The target is the KH-like domain of the GTPase Der from Streptococcus thermophilus.

Target sequence: RRISSAVLNDVIMDAIAINPTPTDKGKRLKIFYGTQVSVKPPTFVIFVNEEELMHFSYMRFLENQIRQAFGFEGTPIHLIARKRK

Starting nanobody, numbered sequentially along the chain: QWQLVESGGGLVQAGGSLRLSCTASGFTSEIIVMGWYRQTAGNEREWVAFIPSDGITVYADSVKGRFTISRDNAKNTVYLQMNSLKPEDTAVYYCAADDLTTLLTYSGDFPYWGQGTPVTVSS

Backbone model:
Amino acid sequence: RRISSAVLNDVIMDAIAINPTPTDKGKRLKIFYGTQVSVKPPTFVIFVNEEELMHFSYMRFLENQIRQAFGFEGTPIHLIARKRK
Amino acid sequence: QWQLVESGGGLVQAGGSLRLSCTASGFTSEIIVMGWYRQTAGNEREWVAFIPSDGITVYADSVKGRFTISRDNAKNTVYLQMNSLKPEDTAVYYCAADDLTTLLTYSGDFPYWGQGTPVTVSS
């Protein structure tokens, strides 16, 4: 199943409103946008300012929000954080 | 072999407009995201705008409301409409791209860059 980037990013923005992105050493994780790049398994790339700020716990939070929003319960999905500078 | 070819740069007075374009060719994998960076002398390149293949747009705060990125997937071309230009917008503007393969495997700077197109905004 393929999700449009517009809908995916609405879910990401709602998730950030619920649980703000983490800060570490005075830097806040900034998510620029997400996009789905594969369907088997569903794989999403999240573009960020710093990959190291995408802590495992926050990654799992985003995974759960995406899984819940799009009906992937019980389905492995992959999130990949990518810095493009 | 792949190419990213920019055009549309030049000299313009403050308050004016320019439209940049960048055409991609020779890629063997789907181009997932295209975007624009700019660089002033003595500084690192800064991102300006990104557009993935399904059309969501992301802008740097410094250009929001003045610049518009758009994309023609049939032509593999991205455009940057720059309005209300300021002398601070003076830079070499670079097209950048990421295809599916490099997006999945490569971290760091964008893997593909154009040669750049200079933009000068005079006061």
């Amino acid at each position: 199943r393929r999700i449009s980037s517009a809908v995916l990013n609405d879910v990401i923005m709602d998730a950030i409103a619920i649980n703000p992105t983490p800060t570490d050493k005075g830097k806040r994780l900034k998510i620029f946008y997400g996009t789905q790049v594969s369907v088997k398994p569903p794989t999403f790339v999240i573009f960020v300012n710093e990959e190291e700020l995408m802590h495992f716990s926050y990654m799992r939070f985003l995974e759960n929000q995406i899984r819940q929003a799009f009906g992937f319960e019980g389905t492995p999905i992959h999130l990949i954080a990518r810095k493009r500078k | 072999q792949w190419q990213l070819v920019e055009s549309g740069g030049g000299l313009v007075q403050a308050g004016g407009s320019l439209r940049l374009s960048c055409t991609a060719s020779g890629f063997t994998s789907e181009i997932i995201v295209m975007g624009w960076y700019r660089q002033t002398a003595g500084n690192e390149r800064e991102w300006v705008a990104f557009i993935p293949s399904d059309g969501i747009t992301v802008y740097a705060d410094s250009v929001k409301g003045r610049f518009t990125i758009s994309r023609d997937n049939a032509k593999n071309t991205v455009y940057l409409q720059m309005n209300s230009l300021k002398p601070e917008d003076t830079a070499v503007y670079y097209c950048a791209a990421d295809d599916l393969t490099t997006l999945l495997t490569y971290s760091g700077d964008f893997p593909y860059w154009g040669q750049g197109t200079p933009v000068t905004v005079s006061s």

All structures and outcomes here are computed rather than measured, with each edit's effect inferred from a predicted interface.

## Step 1: V58L+T102W

The starting nanobody is the first template, the running best on which edits are made. Its V58, in CDR2, rests against target Y33, while T102, in CDR3, makes a backbone hydrogen bond to target R84. V58L+T102W ranks worse. No reliable pose emerges, so crowding by the larger side chains is only a guess.

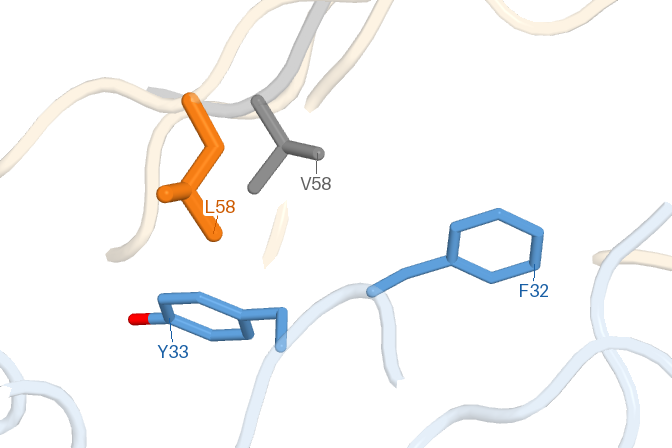
V58L beside target F32 and Y33, with the old side chain gray, the new one orange and target residues blue. These views use one predicted model apiece and draw its polar contacts as dashes; the discussion ignores those that don't recur across predictions.

## Step 2: D98Q+L103W

In CDR3, D98 forms a salt bridge with target R84, and L103 lies against target V45 and F47 while its backbone bonds to target R82. The calculation disfavors D98Q+L103W and leaves the binder's placement uncertain. Either the lost charge or the added bulk could be responsible.

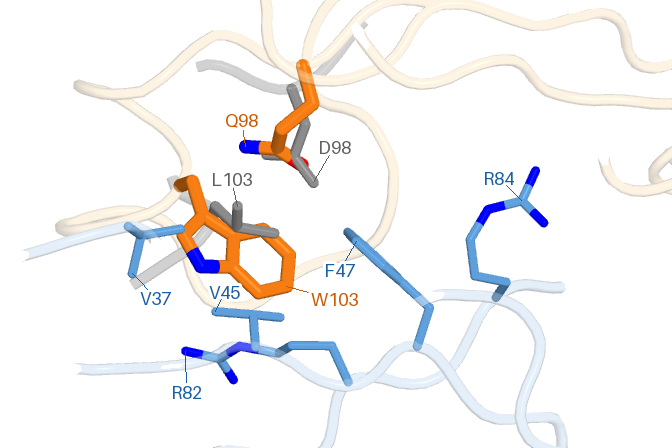
L103W and D98Q with target V37, V45, F47, R82 and R84.

## Step 3: V33L+I56S+D98E+S107G

Binder V33, in CDR1, grazes target Y33 and F47, and I56, in CDR2, touches target S5 and N9. Binder D98 pairs with target R84, and binder S107 hydrogen-bonds to target E51. Together, the four edits rank worse. Without a dependable structure, the cause stays open.

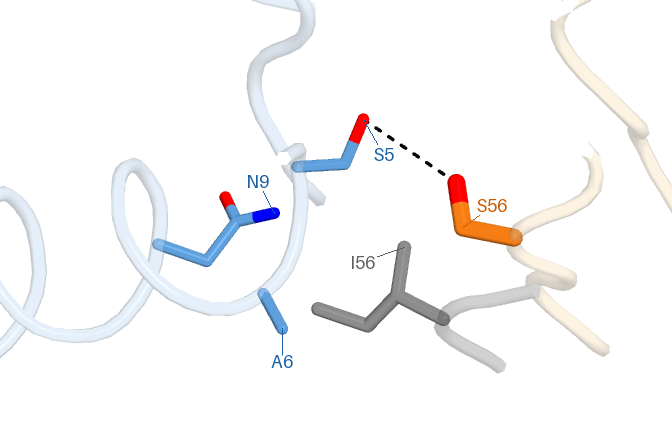
I56S near target S5, A6 and N9.

## Step 4: V33E

Binder V33, in only faint contact with target Y33 and F47, becomes glutamate. The design ranks far better and becomes the template.

E33 lies against both rings, hydrogen-bonds to target Y33 and forms a salt bridge with target R84. Binder F50 also gains contact with that arginine, though two CDR3 backbone bonds to it disappear. Glutamate probably suits this site because its carbon stem can meet the aromatic surface while its charged tip reaches polar partners.

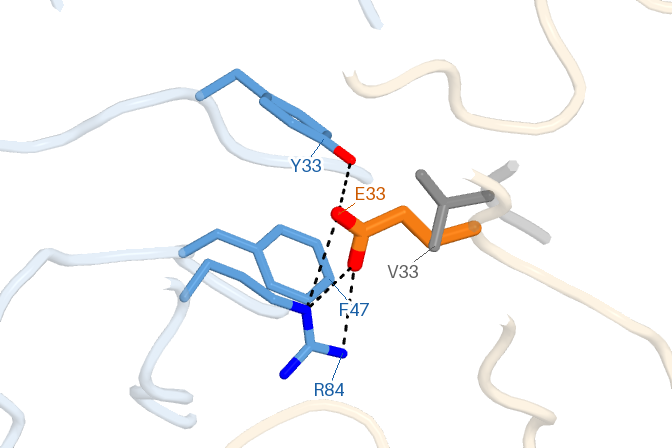
V33E among target Y33, F47 and R84.

## Step 5: Y106R

Y106, in CDR3, hydrogen-bonds to target R82 through its backbone. Replacing it with arginine is predicted to impair binding. The backbone bond survives and binder W47 gains contact with target K85, but binder L103 stops packing against target R82. A positive charge may be unwelcome near this basic stretch, at least in this template.

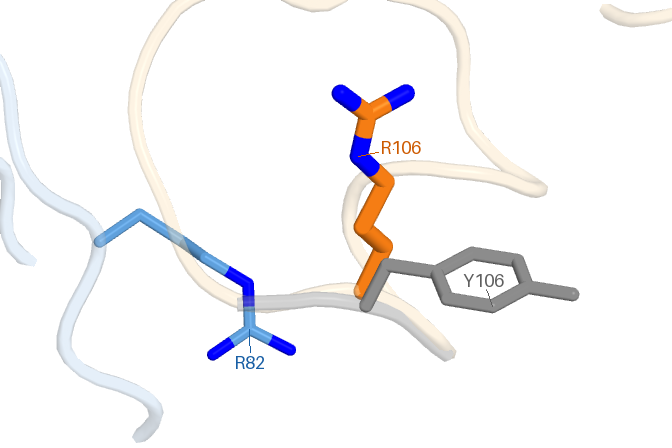
Y106R next to target R82.

## Step 6: T102E

Binder T102 has no consistent target contact in the current template. T102E is strongly disfavored by the calculation, and the complex is no longer confidently modelled. Contacts do not explain this, though an effect on the shape of CDR3 is possible.

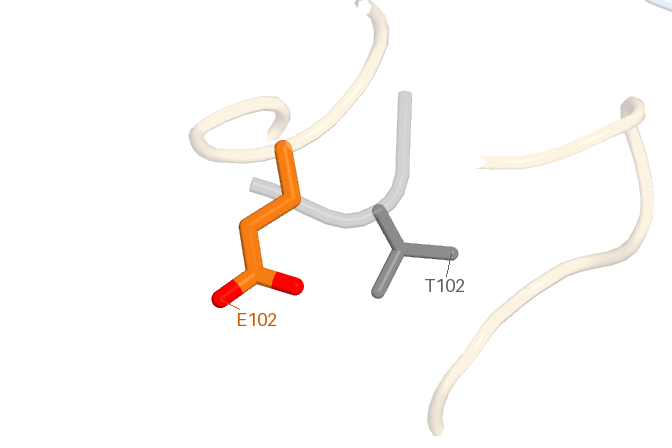
T102E, with no target residue close enough to draw.

## Step 7: P52A+Y106R

P52, in CDR2, sits against target Y33, and binder Y106 has its backbone bond to target R82. P52A+Y106R ranks about the same, so the template stays. Both new residues keep those contacts. Nearby, binder D54 and I56 lose contacts with target S5 while D54 gains a hydrogen bond to target T35, so gains and losses may cancel.

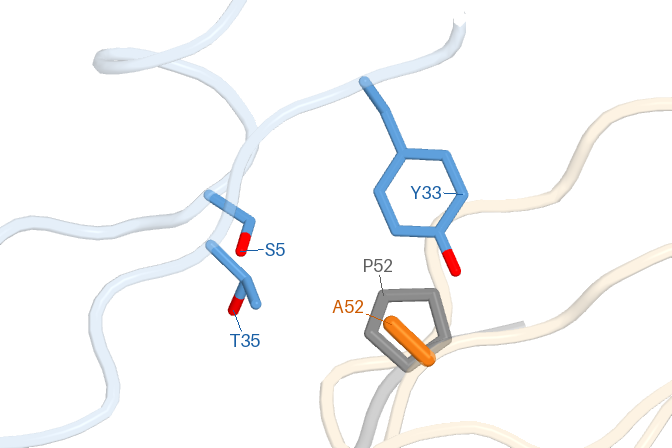
P52A with target S5, Y33 and T35.

## Step 8: S107G

Binder S107 now only brushes target E51 and R82. With glycine there, the design ranks worse. The same faint contacts remain, but packing is lost between binder W47 and target F32, and between binder L103 and target R82. Glycine's flexibility may loosen the loop.

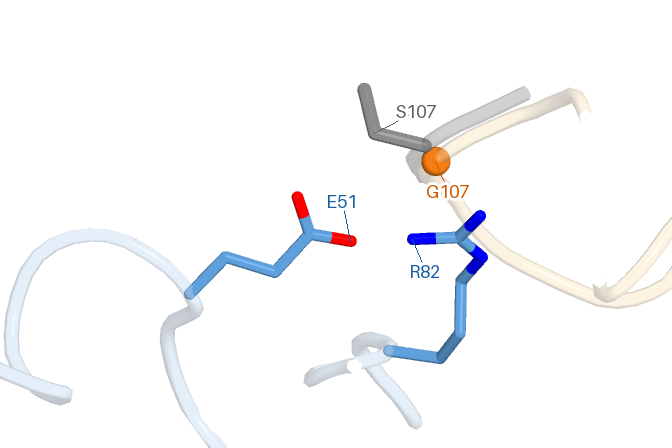
S107G near target E51 and R82.

## Step 9: L104D

L104, in CDR3, lightly touches target V37, T43, I80 and R82. L104D is predicted to impair binding severely, and no trustworthy pose results. Aspartate probably pays for shedding water beside a partly hydrophobic surface, even with an arginine nearby.

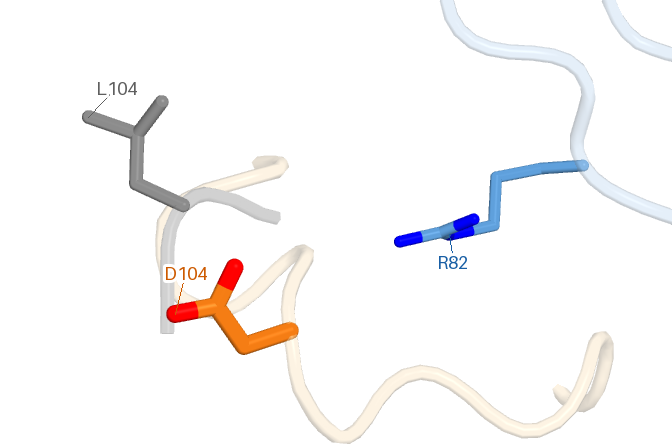
L104D near target R82, with the old binder laid onto the new pose.

## Step 10: E33V+I56A+T101S+Y106S

Binder E33 engages target Y33, F47 and R84, and binder I56 covers target S5, A6 and Y33. In CDR3, T101 has no regular partner and Y106 bonds to target R82. The combination ranks far worse, with no reliable placement. Undoing step 4 is a plausible cause, although the other edits may contribute.

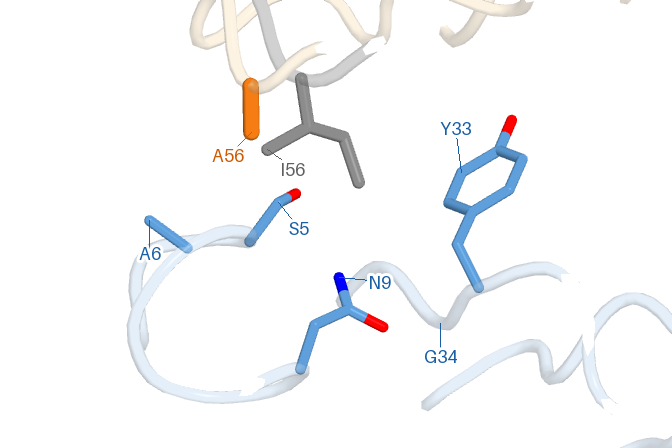
I56A with target S5, A6, N9 and Y33.

## Step 11: P52A

Binder P52, which leans on target Y33, now changes to alanine alone. The calculation disfavors it. A52 still meets the ring, but binder D54 and L103 lose their packing against target S5 and R82, respectively. Both edits from step 7 thus rank worse separately while breaking even together, which suggests their effects depend on context.

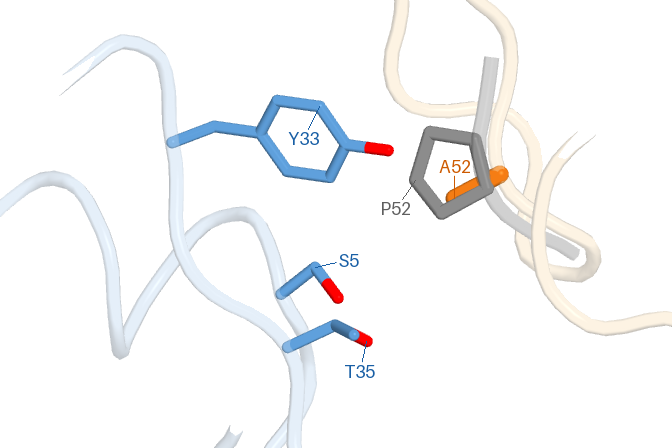
P52A beside target S5, Y33 and T35.

## Step 12: P52A+T57A

This step changes the same proline beside target Y33, along with binder T57, which has no lasting target contact. The pair ranks far worse. A52 only skims target Y33 and T35, and binder E33 loses its packing against target Y33. A looser fit around that ring may account for the drop.

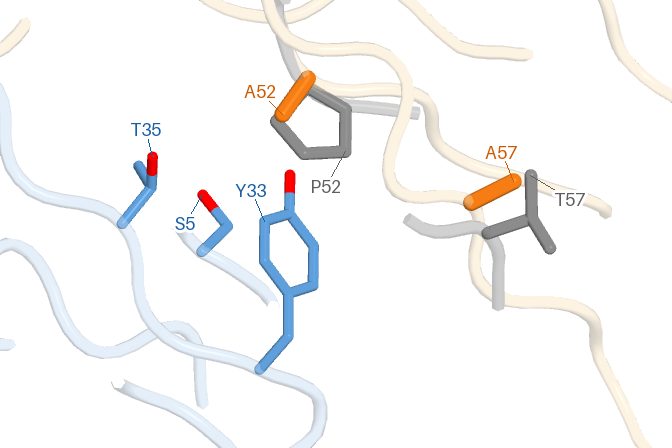
P52A and T57A with target S5, Y33 and T35.

## Step 13: I56S

Binder I56 lies across target S5, A6 and Y33. Serine in its place is strongly disfavored. S56 still touches target S5 and hydrogen-bonds to the backbone of target A6, but no longer packs against A6 or Y33. The new bond apparently cannot make up for the lost nonpolar coverage.

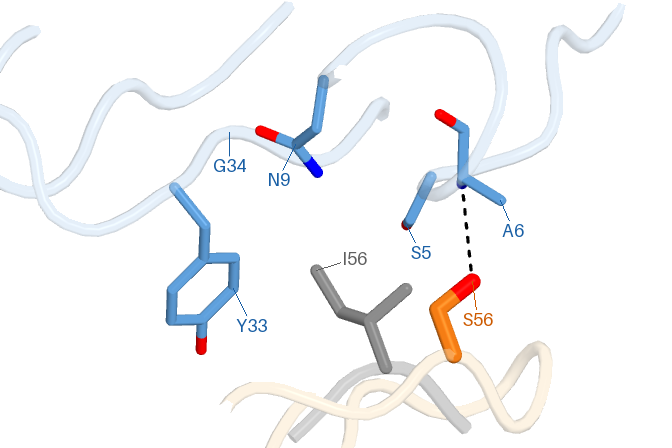
I56S against target S5, A6, N9 and Y33.

## Step 14: P52A+I56Y+Y106R+P111A

In the template, P52 touches target Y33, I56 spans target S5, A6 and Y33, Y106 bonds to target R82, and P111 has no consistent contact. The four edits are predicted to improve binding greatly, and all enter the template.

Binder Y56 keeps the isoleucine's contacts and adds target N9. Binder A52 and R106 retain their predecessors' partners, and A111 gains none. Since P52A+Y106R was neutral, wider coverage by the tyrosine ring is an appealing explanation, but no variant separates I56Y from P111A.

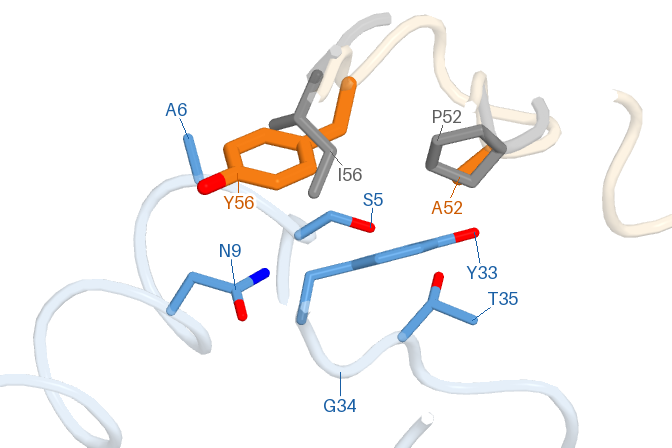
I56Y and P52A with target S5, A6, N9, Y33 and T35.

## Step 15: E30P+E33V+T105S+R106S

Binder E30 has no regular contact, whereas E33 holds target Y33, F47 and R84. In CDR3, T105 grazes target R82 and R106 makes a backbone bond to it. This set ranks far worse.

Binder V33 touches only target F47, binder F50 loses target F32 and R84, and the backbone bond shifts to binder S105. As in step 10, losing the glutamate's salt bridge and hydrogen bond is the leading suspect, though it is not isolated.

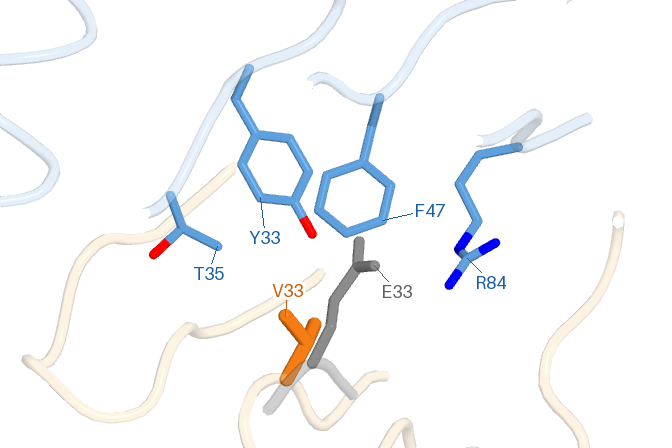
E33V among target Y33, T35, F47 and R84.

## Step 16: L103E

Binder L103 rests its side chain on target V45 and F47, with its backbone bonded to target R82. The calculation strongly disfavors L103E and yields no convincing pose. Unlike the mixed site around binder position 33, this greasy patch probably offers a carboxylate too little in return for burial.

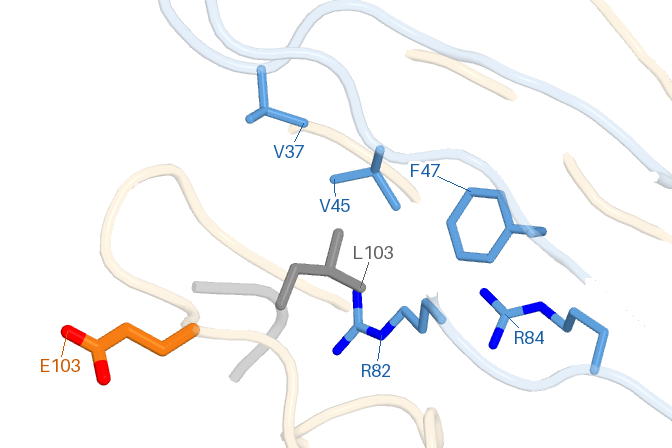
L103E with target V37, V45, F47, R82 and R84.

## Step 17: E33L+Y56D+L103V+D109G

Binder E33 engages target Y33, F47 and R84, and binder Y56 covers target S5, A6, N9 and Y33. In CDR3, L103 meets target V45, F47 and R82, while D109 brushes target K83 to K85. The edits are predicted to impair binding sharply.

Binder L33 keeps the aromatic packing but loses the salt bridge and hydrogen bond. Binder D56 gives up target N9 and bonds to target Y33, V103 preserves the leucine's contacts, and G109 pairs backbones with target K83. These new bonds seemingly cannot offset the losses, although no single edit can be blamed.

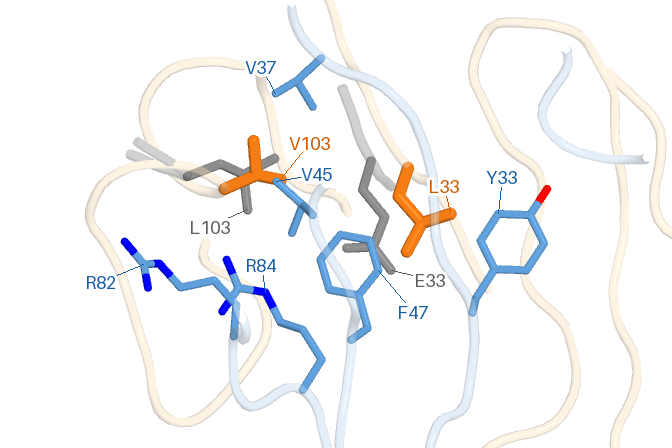
L103V and E33L with target Y33, V45, F47, R82 and R84.

## Step 18: T57A+T101S

Neither T57 in CDR2 nor T101 in CDR3 contacts the target consistently. T57A+T101S ranks better and is carried forward. The new residues have no regular partners either, so contacts leave the gain unexplained. T57A was part of a strongly disfavored pair in step 12, so its effect may depend on the surrounding sequence.

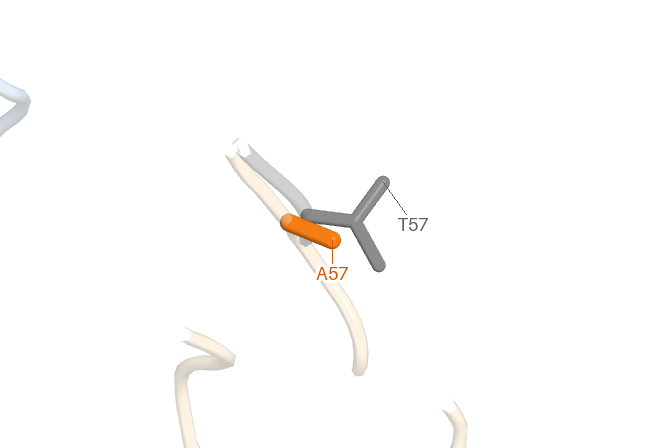
T57A, with no target residue near enough to show.

## What this target wants

The best design comes from step 18 and ranks far better than the start, with a confidently predicted interface. It carries V33E+P52A+I56Y+T57A+T101S+Y106R+P111A.

Final sequence: QWQLVESGGGLVQAGGSLRLSCTASGFTSEIIEMGWYRQTAGNEREWVAFIASDGYAVYADSVKGRFTISRDNAKNTVYLQMNSLKPEDTAVYYCAADDLSTLLTRSGDFAYWGQGTPVTVSS

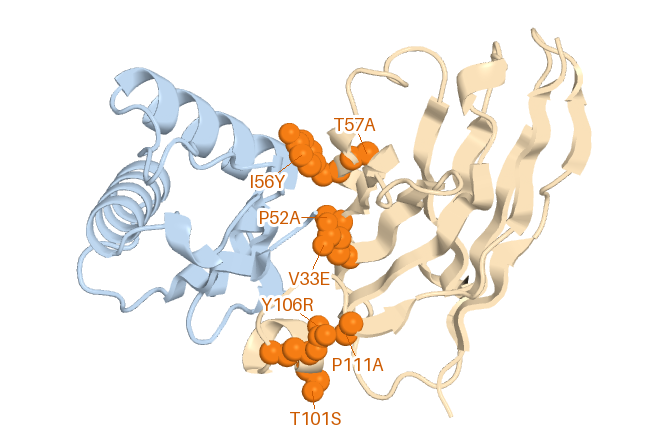
The final complex, with the target pale blue, the binder pale orange and side chains that differ from the start as orange spheres.

The predictions favor a binder that surrounds target Y33 and R84. The clearest preference is glutamate at binder position 33, which reaches both. Binder F50 also touches both, while D98 adds a salt bridge to target R84 and F110 lies against it. At binder position 56, a large side chain covering target S5, A6 and Y33 is favored, with tyrosine in the best design. In CDR3, the modelled interface uses hydrophobic L100 on target V37 and L103 on target V45 and F47, plus backbone bonds to target R82.

The calculation argues against acidic residues at binder positions 102 to 104, serine at 56, glycine at 107 and a return to nonpolar residues at 33. Although this face of the target is rich in basic residues, added negative charge is favored only where the model shows it reaching specific partners.